Scientist: The target is the ECF RNA polymerase sigma factor SigW from Planctomycetaceae: MAERETQPDPDDLEAVYAAYARELWALFYSRCSDRELAADAVQEAFWRFHSKRPSDLKDSRAWLIRVGTNWLRDRGRRKRRAAKSVESLSHVPDGRDGPDEGPLSAELRDEVREAIKRLKLEDREVLVLKYALDWSSARIASTLGVAVTAVDMRLSRARRRLAELLESNNPNRSTDRTSE

The starting nanobody is: QVQLVESGGGVVQTGDSLMLSCTVSGHTLSELSVGWFRQTPRKQREFVAAITYLSGNTIYGNSVKGRFTVSRDNAKNMVYLRMNSLKPEDTAVYFCAVNKDYLRALFFPSGIDYWGQGTQVTVSS

Predicted complex (target, then binder):
């Protein structure tokens, strides 16, 4: 008996959902930068898993990722302006949502979120998985099918580009570190 | 507390249409995933339809796809189920259902946070 090969039973939808839903959400969110659209992709992927998955499926996680990713891509092409509009207006910050290490104000969080959307897709993916979900570079690499060194390079590049974008949104930042 | 009240059930003939309504109170509908389930005696509640967290995405059970339409009106905090081409097999108690957490599953009963009381739909031959 190989305990490390125990996987949720594909016929136990609740177990499969518990095992993968959060990971799928994070991956989809990293790609579309829209919390609610990512959640819709999770629901759609799991509904299709329940209703029409192949009978001899060997890797439920991979299948779910593929289906949800394809759904997001297809929906994004057809509804890109509406989805962007909803994301821009989807959340009014409430600074009283529980204990929070939140080092960022609501205004700065919005500024960071907008800057993240302007990153290249591959850089945005690694940045979000690293800092929103606290994933290791190894876990990110495994999930994305790339080398760990590529993840680290993308993280370095994403951080640098994000700093540049935040600096250009606040042109006084680099010249006034201490006097203002 | 979230409260759900269904209305619009009744007795109709095969082939008829019917629209169910669900009034949601105690929470803003635009922050909920909402859906409809149905139950016949001695069976578990069966998934019928849902609108996921975003207003544009809908999911339908295989037996109702193409015949039923789920919709919502966020301004009125109401959810609707339009049922066309009704069949005797659609006879059931219909329940409105919501989740506050957008990562809770919509399509099996144990994943649902809040239920309505149900409204009876009976389709005569």
């Amino acid at each position: 008996m190989a305990e490390r090969e125990t996987q949720p039973d594909p016929d136990d939808l609740e177990a499969v959902y518990a095992a993968y839903a959060r990971e799928l959400w994070a991956l989809f969110y990293s790609r579309c930068s829209d919390r609610e659209l990512a959640a819709d992709a999770v629901q759609e992927a799991f509904w299709r898993f329940h209703s029409k998955r192949p009978s001899d499926l060997k890797d439920s996680r991979a299948w779910l990722i593929r289906v949800g990713t394809n759904w997001l891509r297809d929906r994004g092409r057809r509804k890109r302006r509406a989805a962007k509009s909803v994301e821009s207006l989807s959340h009014v910050p409430d600074g009283r949502d529980g204990p929070d290490e939140g080092p960022l104000s609501a205004e700065l969080r919005d500024e960071v979120r907008e800057a993240i959307k302007r990153l290249k897709l591959e850089d945005r993916e690694v940045l979000v998985l690293k800092y929103a979900l606290d994933w290791s570079s190894a876990r990110i690499a495994s999930t994305l099918g790339v080398a760990v060194t590529a993840v680290d390079m993308r993280l370095s590049r994403a951080r640098r580009r994000l700093a540049e974008l935040l600096e250009s949104n606040n042109p006084n930042r680099s010249t006034d570190r201490t006097s203002e | 507390q979230v409260q759900l009240v269904e209305s619009g059930g009744g007795v109709v003939q095969t082939g008829d249409s019917l629209m169910l309504s669900c009034t949601v109170s105690g929470h803003t509908l635009s922050e909920l995933s909402v859906g409809w389930f149905r139950q016949t005696p001695r069976k578990q509640r069966e998934f019928v339809a849902a609108i996921t967290y975003l207003s544009g995405n809908t999911i339908y059970g295989n037996s109702v796809k193409g015949r039923f339409t789920v919709s919502r009106d966020n301004a009125k905090n109401m959810v609707y189920l339009r049922m066309n081409s009704l069949k005797p097999e659609d006879t059931a108690v219909y329940f409105c259902a919501v989740n506050k957490d957008y990562l809770r599953a919509l399509f099996f009963p144990s994943g649902i946070d809040y239920w309505g009381q149900g409204t009876q739909v009976t389709v005569s031959s």

Colleague: All structures and effects here are computational predictions assessed at the interface, not measurements.

Scientist: What does Thr58Ile/Arg104Phe/Leu106Arg/Phe108Pro do to the nanobody?

Colleague: It is predicted to bind much more weakly, with no reliable placement. Originally, the backbones of CDR3 residues 104 and 106 hydrogen-bond to target Gln43, and Phe108 touches target Leu13 and Glu14. Proline may distort that loop. The starting design remains our template.

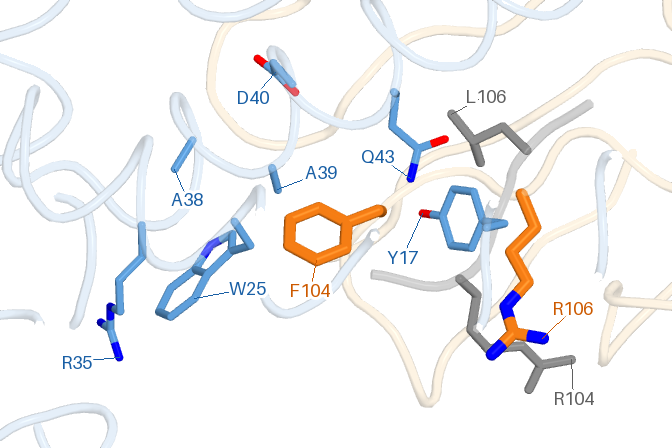
Arg104Phe/Leu106Arg is overlaid on the earlier pose near target Tyr17 and Gln43, with old side chains gray, new ones orange and target residues blue. In every panel, a dashed line is a polar contact in that particular model; the text goes by what most predictions agree on, which may be fewer bonds.

Scientist: And Tyr53Ser/Leu54Gly/Ala105Val/Phe108Asn?

Colleague: The predicted effect is neutral, so the template stays. The smaller CDR2 residues 53 and 54 only graze target Glu36, while Val105 keeps contact with target Tyr17 and Asn108 gains a hydrogen bond to target Glu14. Gains and losses may cancel.

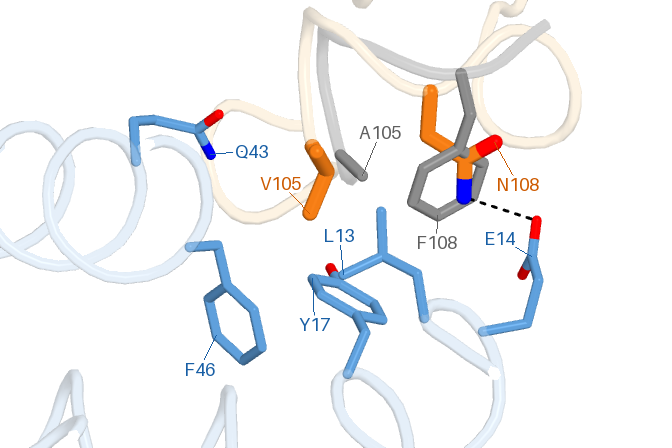
Ala105Val/Phe108Asn appears with target Leu13, Glu14 and Tyr17.

Scientist: What about Leu54Ile/Gly56Pro/Arg104Pro/Phe107Tyr?

Colleague: The predicted effect is strongly negative, and the new contacts are uncertain. Template Phe107 nestles against target Leu13, Phe46 and Trp47, where a hydroxyl may be costly to bury. Either proline could also strain its loop.

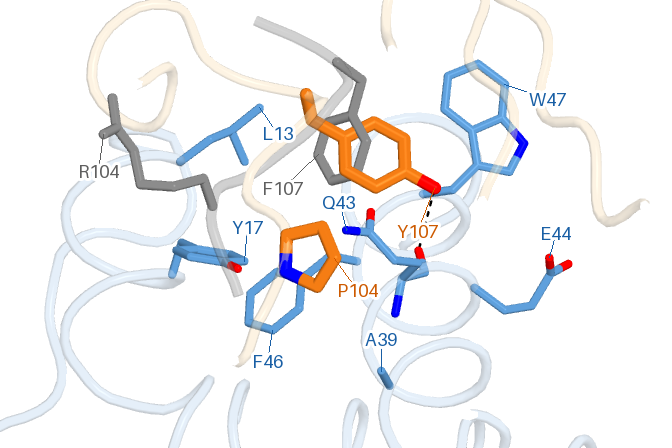
Arg104Pro/Phe107Tyr is shown with target Gln43, Phe46 and Trp47.

Scientist: What happens with Ile59Val alone?

Colleague: It is predicted to bind more weakly, without a dependable pose. Ile59 in CDR2 rests against target Gln43 and Trp47, and valine, a carbon smaller, probably fits that space less well.

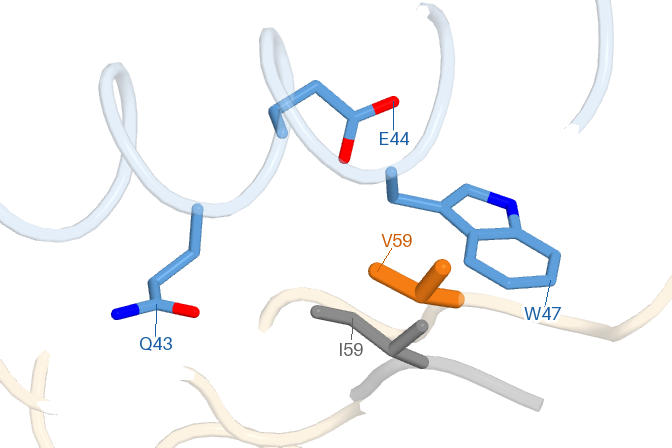
Ile59Val appears with target Gln43, Glu44 and Trp47.

Scientist: How does Tyr53Arg/Asn57Phe/Ala105Leu/Phe108Leu fare?

Colleague: It is predicted to bind more tightly and becomes the template. Arg53 trades a backbone hydrogen bond to target Asp40 for a salt bridge with Glu36. Phe57 loses the hydrogen bond to target Arg75 but covers Asp40 and Glu44 as well as Trp71. Leu105 reaches beyond target Tyr17 to Gln43 and Phe46, while Leu108 retains target Leu13. Charge pairing and fuller packing plausibly help, though no mutation is isolated.

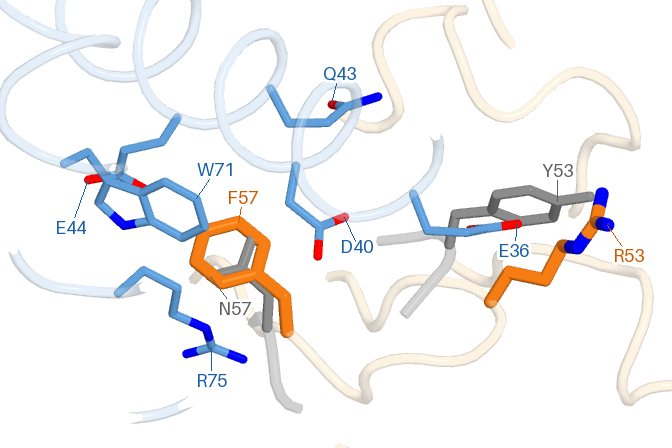
Tyr53Arg/Asn57Phe is shown with target Glu36, Asp40, Glu44 and Trp71.

Scientist: And Leu103Tyr/Leu106Gln/Leu108Glu/Ser110Gly?

Colleague: Predicted binding is much weaker, with no trustworthy placement. Template Leu103 fits against target Trp25 and Val42, and Ser110 hydrogen-bonds to target Glu14. Glycine removes that hydroxyl, and Glu108 would bring a charge beside the target's nonpolar Leu13.

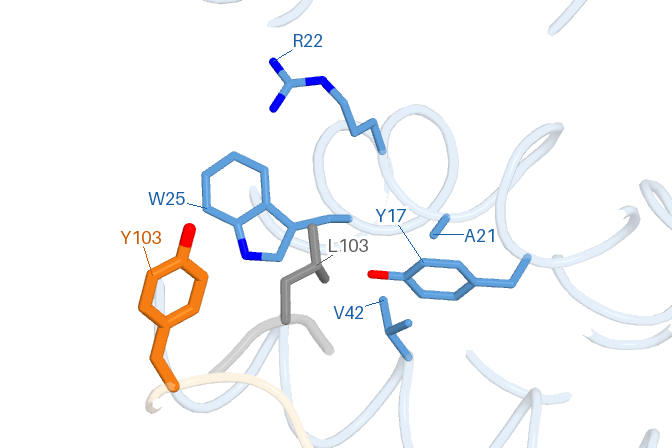
Leu103Tyr is overlaid on the earlier pose near target Tyr17, Trp25 and Val42.

Scientist: What comes of Phe57Glu/Tyr102Glu/Leu103Lys/Phe107Tyr?

Colleague: The predicted effect is strongly negative, leaving the pose unresolved. Glu57 would face the target's acidic Asp40 and Glu44, and Lys103 its hydrophobic Trp25 and Val42. Repulsion and charge burial are possible causes.

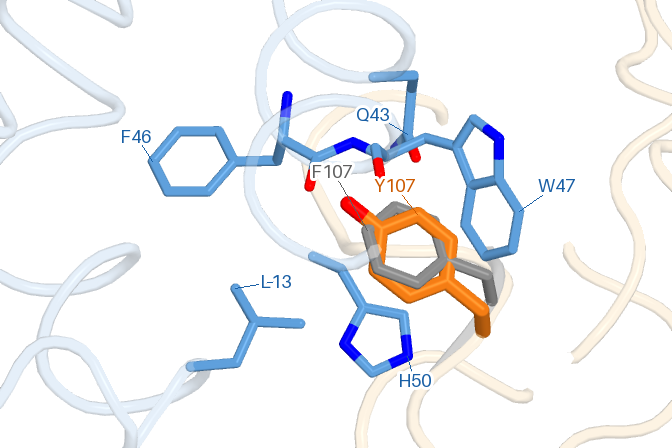
Phe107Tyr appears with target Leu13, Phe46, Trp47 and His50.

Scientist: What about Leu54Pro/Tyr102Leu/Leu106Gln/Phe107Arg?

Colleague: It is predicted to bind far more weakly and cannot be placed reliably. Arginine seems a poor substitute for the ring lying among target Leu13, Phe46, Trp47 and His50, although the other mutations may contribute.

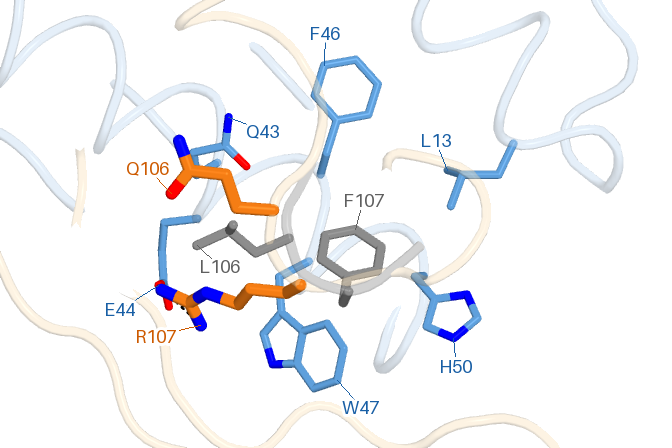
Leu106Gln/Phe107Arg is shown with target Gln43, Phe46 and Trp47.

Scientist: And Tyr102Asp/Leu106Ala/Phe107Tyr/Leu108Phe?

Colleague: This step has a large negative predicted effect, and its geometry is uncertain. It removes the ring touching target Arg35 and Ala39, trims the leucine against target Gln43 and makes binder position 107 more polar. Any of these could matter.

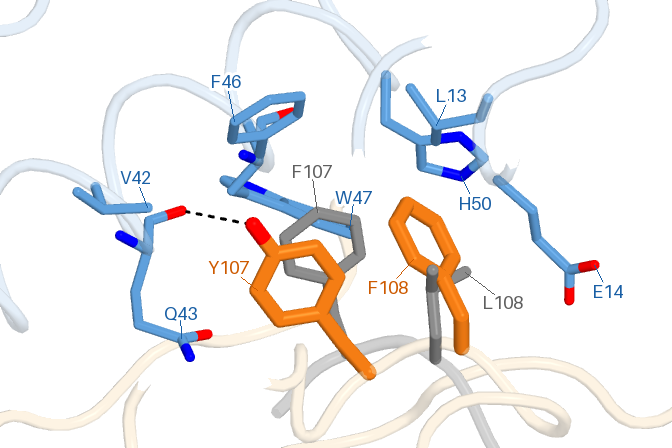
Phe107Tyr/Leu108Phe appears with target Leu13, Glu14 and Phe46.

Scientist: How does Arg53Pro/Phe57Gly/Tyr102Trp/Leu103Pro compare?

Colleague: It is predicted to bind more weakly. Trp102 contacts target Trp25 and Ala39, but Pro103 loses the leucine's packing, keeping just its backbone hydrogen bond to target Tyr17. The binder also loses Arg53's salt bridge and Phe57's broad contact, which probably adds to the cost.

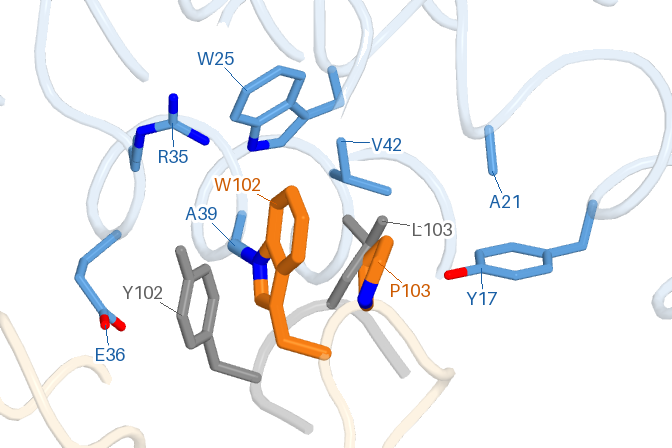
Tyr102Trp/Leu103Pro is shown with target Tyr17, Trp25 and Ala39.

Scientist: What does Leu103Lys/Leu105Phe/Phe107Lys/Ser110Thr do?

Colleague: Predicted binding is far weaker, with no clear pose. The lysines replace hydrophobic residues touching target Trp25 and Trp47, respectively. Stripping water from their charges to fit there would likely be costly.

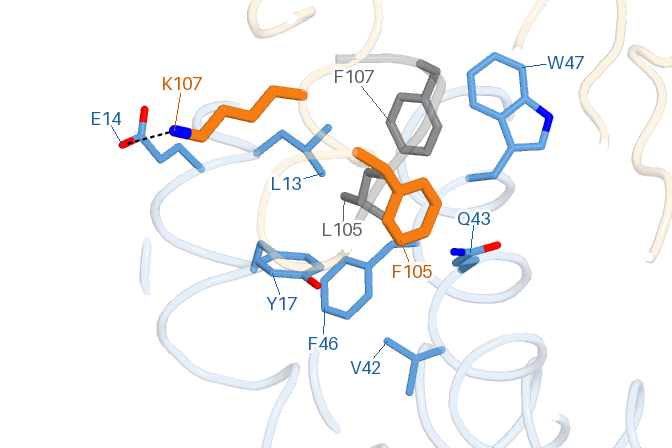
Leu105Phe/Phe107Lys appears with target Tyr17, Phe46 and Trp47.

Scientist: And Ser55Thr alone?

Colleague: Predicted binding is essentially unchanged, so the template keeps serine. In CDR2, Thr55 preserves the hydrogen bond to target Asp40 and adds packing against Glu36 and Asp40, but that extra contact brings no evident benefit.

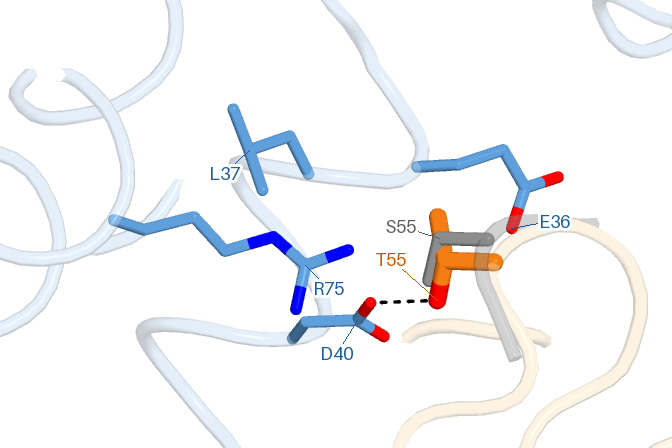
Ser55Thr is shown with target Glu36, Leu37 and Asp40.

Scientist: What about Phe57Asp/Tyr102Phe/Leu103Gly/Phe107Asn?

Colleague: The predicted effect is strongly negative, without a credible placement. Asp57 would approach target Asp40 and Glu44, inviting repulsion, while the binder gives up hydrophobic side chains at 103 and 107 that cover the target's aromatic residues.

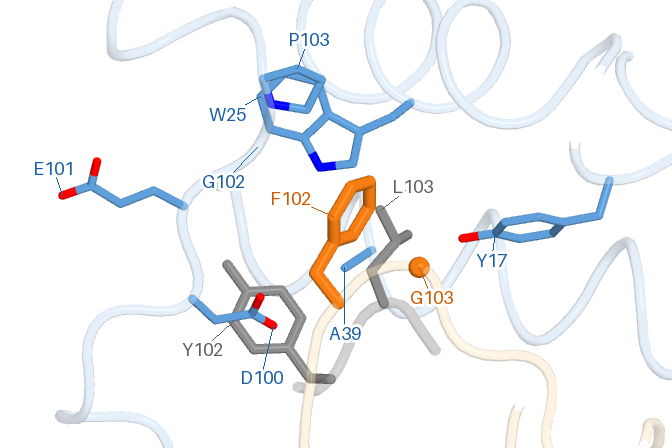
Tyr102Phe/Leu103Gly appears with target Tyr17, Trp25 and Ala39.

Scientist: And Tyr102Arg alone?

Colleague: It is predicted to bind more tightly and becomes the template. The tyrosine touches target Arg35 and Ala39. Arginine keeps Ala39, forms a salt bridge with target Glu36 and hydrogen-bonds to the backbone of target Asp97. These gains apparently outweigh the like charge of Arg35 nearby.

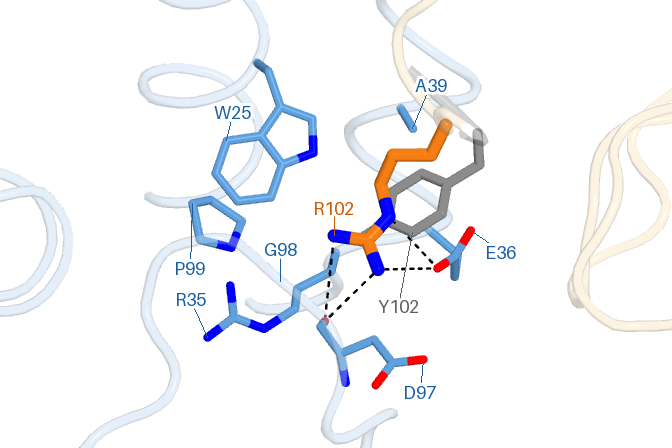
Tyr102Arg is shown with target Arg35, Glu36, Ala39 and Asp97.

Scientist: How does Leu54Asn/Phe57Tyr/Arg102Met/Leu106Ile fare?

Colleague: It is predicted to bind much more weakly, and its contacts are unresolved. Methionine cannot preserve Arg102's salt bridge with target Glu36, and Tyr57 adds a hydroxyl to the ring against target Trp71. The individual costs cannot be separated.

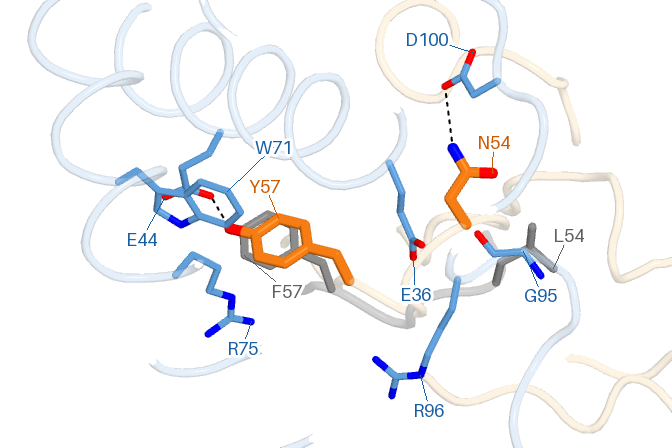
Leu54Asn/Phe57Tyr appears with target Glu36, Glu44 and Trp71.

Scientist: What comes of Ser55Thr/Asp101Asn/Leu103Phe/Ile112Tyr?

Colleague: The predicted effect is positive, making this the template. Thr55 again adds packing against target Glu36 and Asp40. Phe103 keeps the backbone bond to target Tyr17 and contact with Trp25, but loses Arg22 and Val42. CDR3 positions 101 and 112 have no persistent target contact before or after, so the contacts don't readily explain the gain.

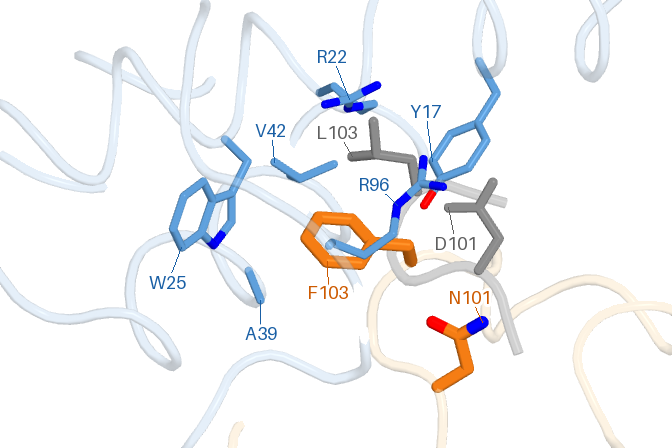
Asp101Asn/Leu103Phe is shown with target Tyr17, Arg22, Trp25 and Val42.

Scientist: And Leu54Trp/Phe57Ala/Ile59Leu/Leu106Ile?

Colleague: The predicted effect is negative. Trp54 still touches target Glu36, and Ile106 preserves the contacts with target Gln43. However, Ala57 loses target Glu44 and Trp71, Leu59 exchanges target Gln43 for Glu44, and Ser110's hydrogen bond to target Glu14 disappears. Poorer CDR2 packing may contribute.

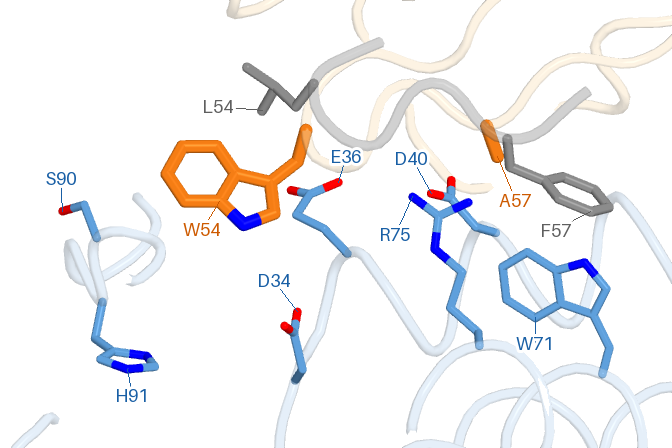
Leu54Trp/Phe57Ala appears with target Glu36, Asp40 and Trp71.

Scientist: Which design is best overall?

Colleague: The template carrying Tyr53Arg/Ser55Thr/Asn57Phe/Asp101Asn/Tyr102Arg/Leu103Phe/Ala105Leu/Phe108Leu/Ile112Tyr. It is predicted to bind much more tightly than the starting nanobody, with moderate confidence in its interface.

Its sequence is: QVQLVESGGGVVQTGDSLMLSCTVSGHTLSELSVGWFRQTPRKQREFVAAITRLTGFTIYGNSVKGRFTVSRDNAKNMVYLRMNSLKPEDTAVYFCAVNKNRFRLLFLPSGYDYWGQGTQVTVSS

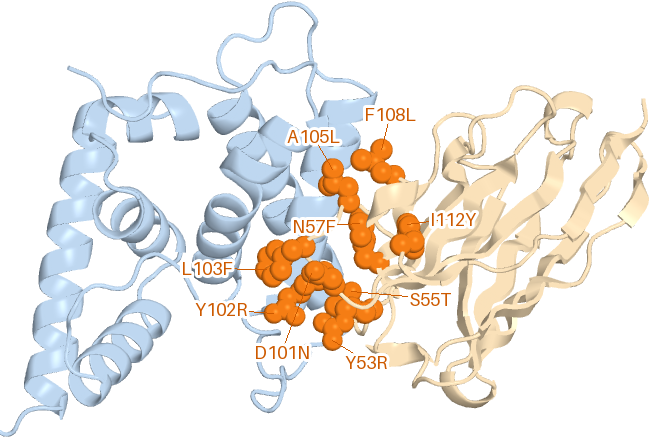
The final complex shows the target in pale blue and the binder in pale orange, with side chains that differ from the start as orange spheres.

Scientist: What does this target want from a binder?

Colleague: The predictions favor arginines at binder positions 53 and 102, pairing with target Glu36, though only Arg102's benefit is isolated. Nearby, small hydroxyl-bearing residues at binder positions 52 and 55 hydrogen-bond to target Asp40.

They also favor hydrophobic coverage of the target's helices. In CDR2, that means Phe57 against target Trp71 and Ile59 against target Trp47, which framework Phe47 also touches. In CDR3, it means leucine or phenylalanine at 103 against target Trp25, with Leu105, Phe107 and Leu108 over the patch around target Leu13 and Phe46. That loop's backbone bonds to target Tyr17 and Gln43, so its shape probably matters too.

They argue against shortening binder Ile59, placing acidic or tiny residues at 57, and introducing prolines into these loops or charges at their hydrophobic contacts. Every step replacing binder Leu106 or Phe107 weakens predicted binding, so both are worth keeping. Apart from Ile59Val, however, these cautions rest on combined mutations.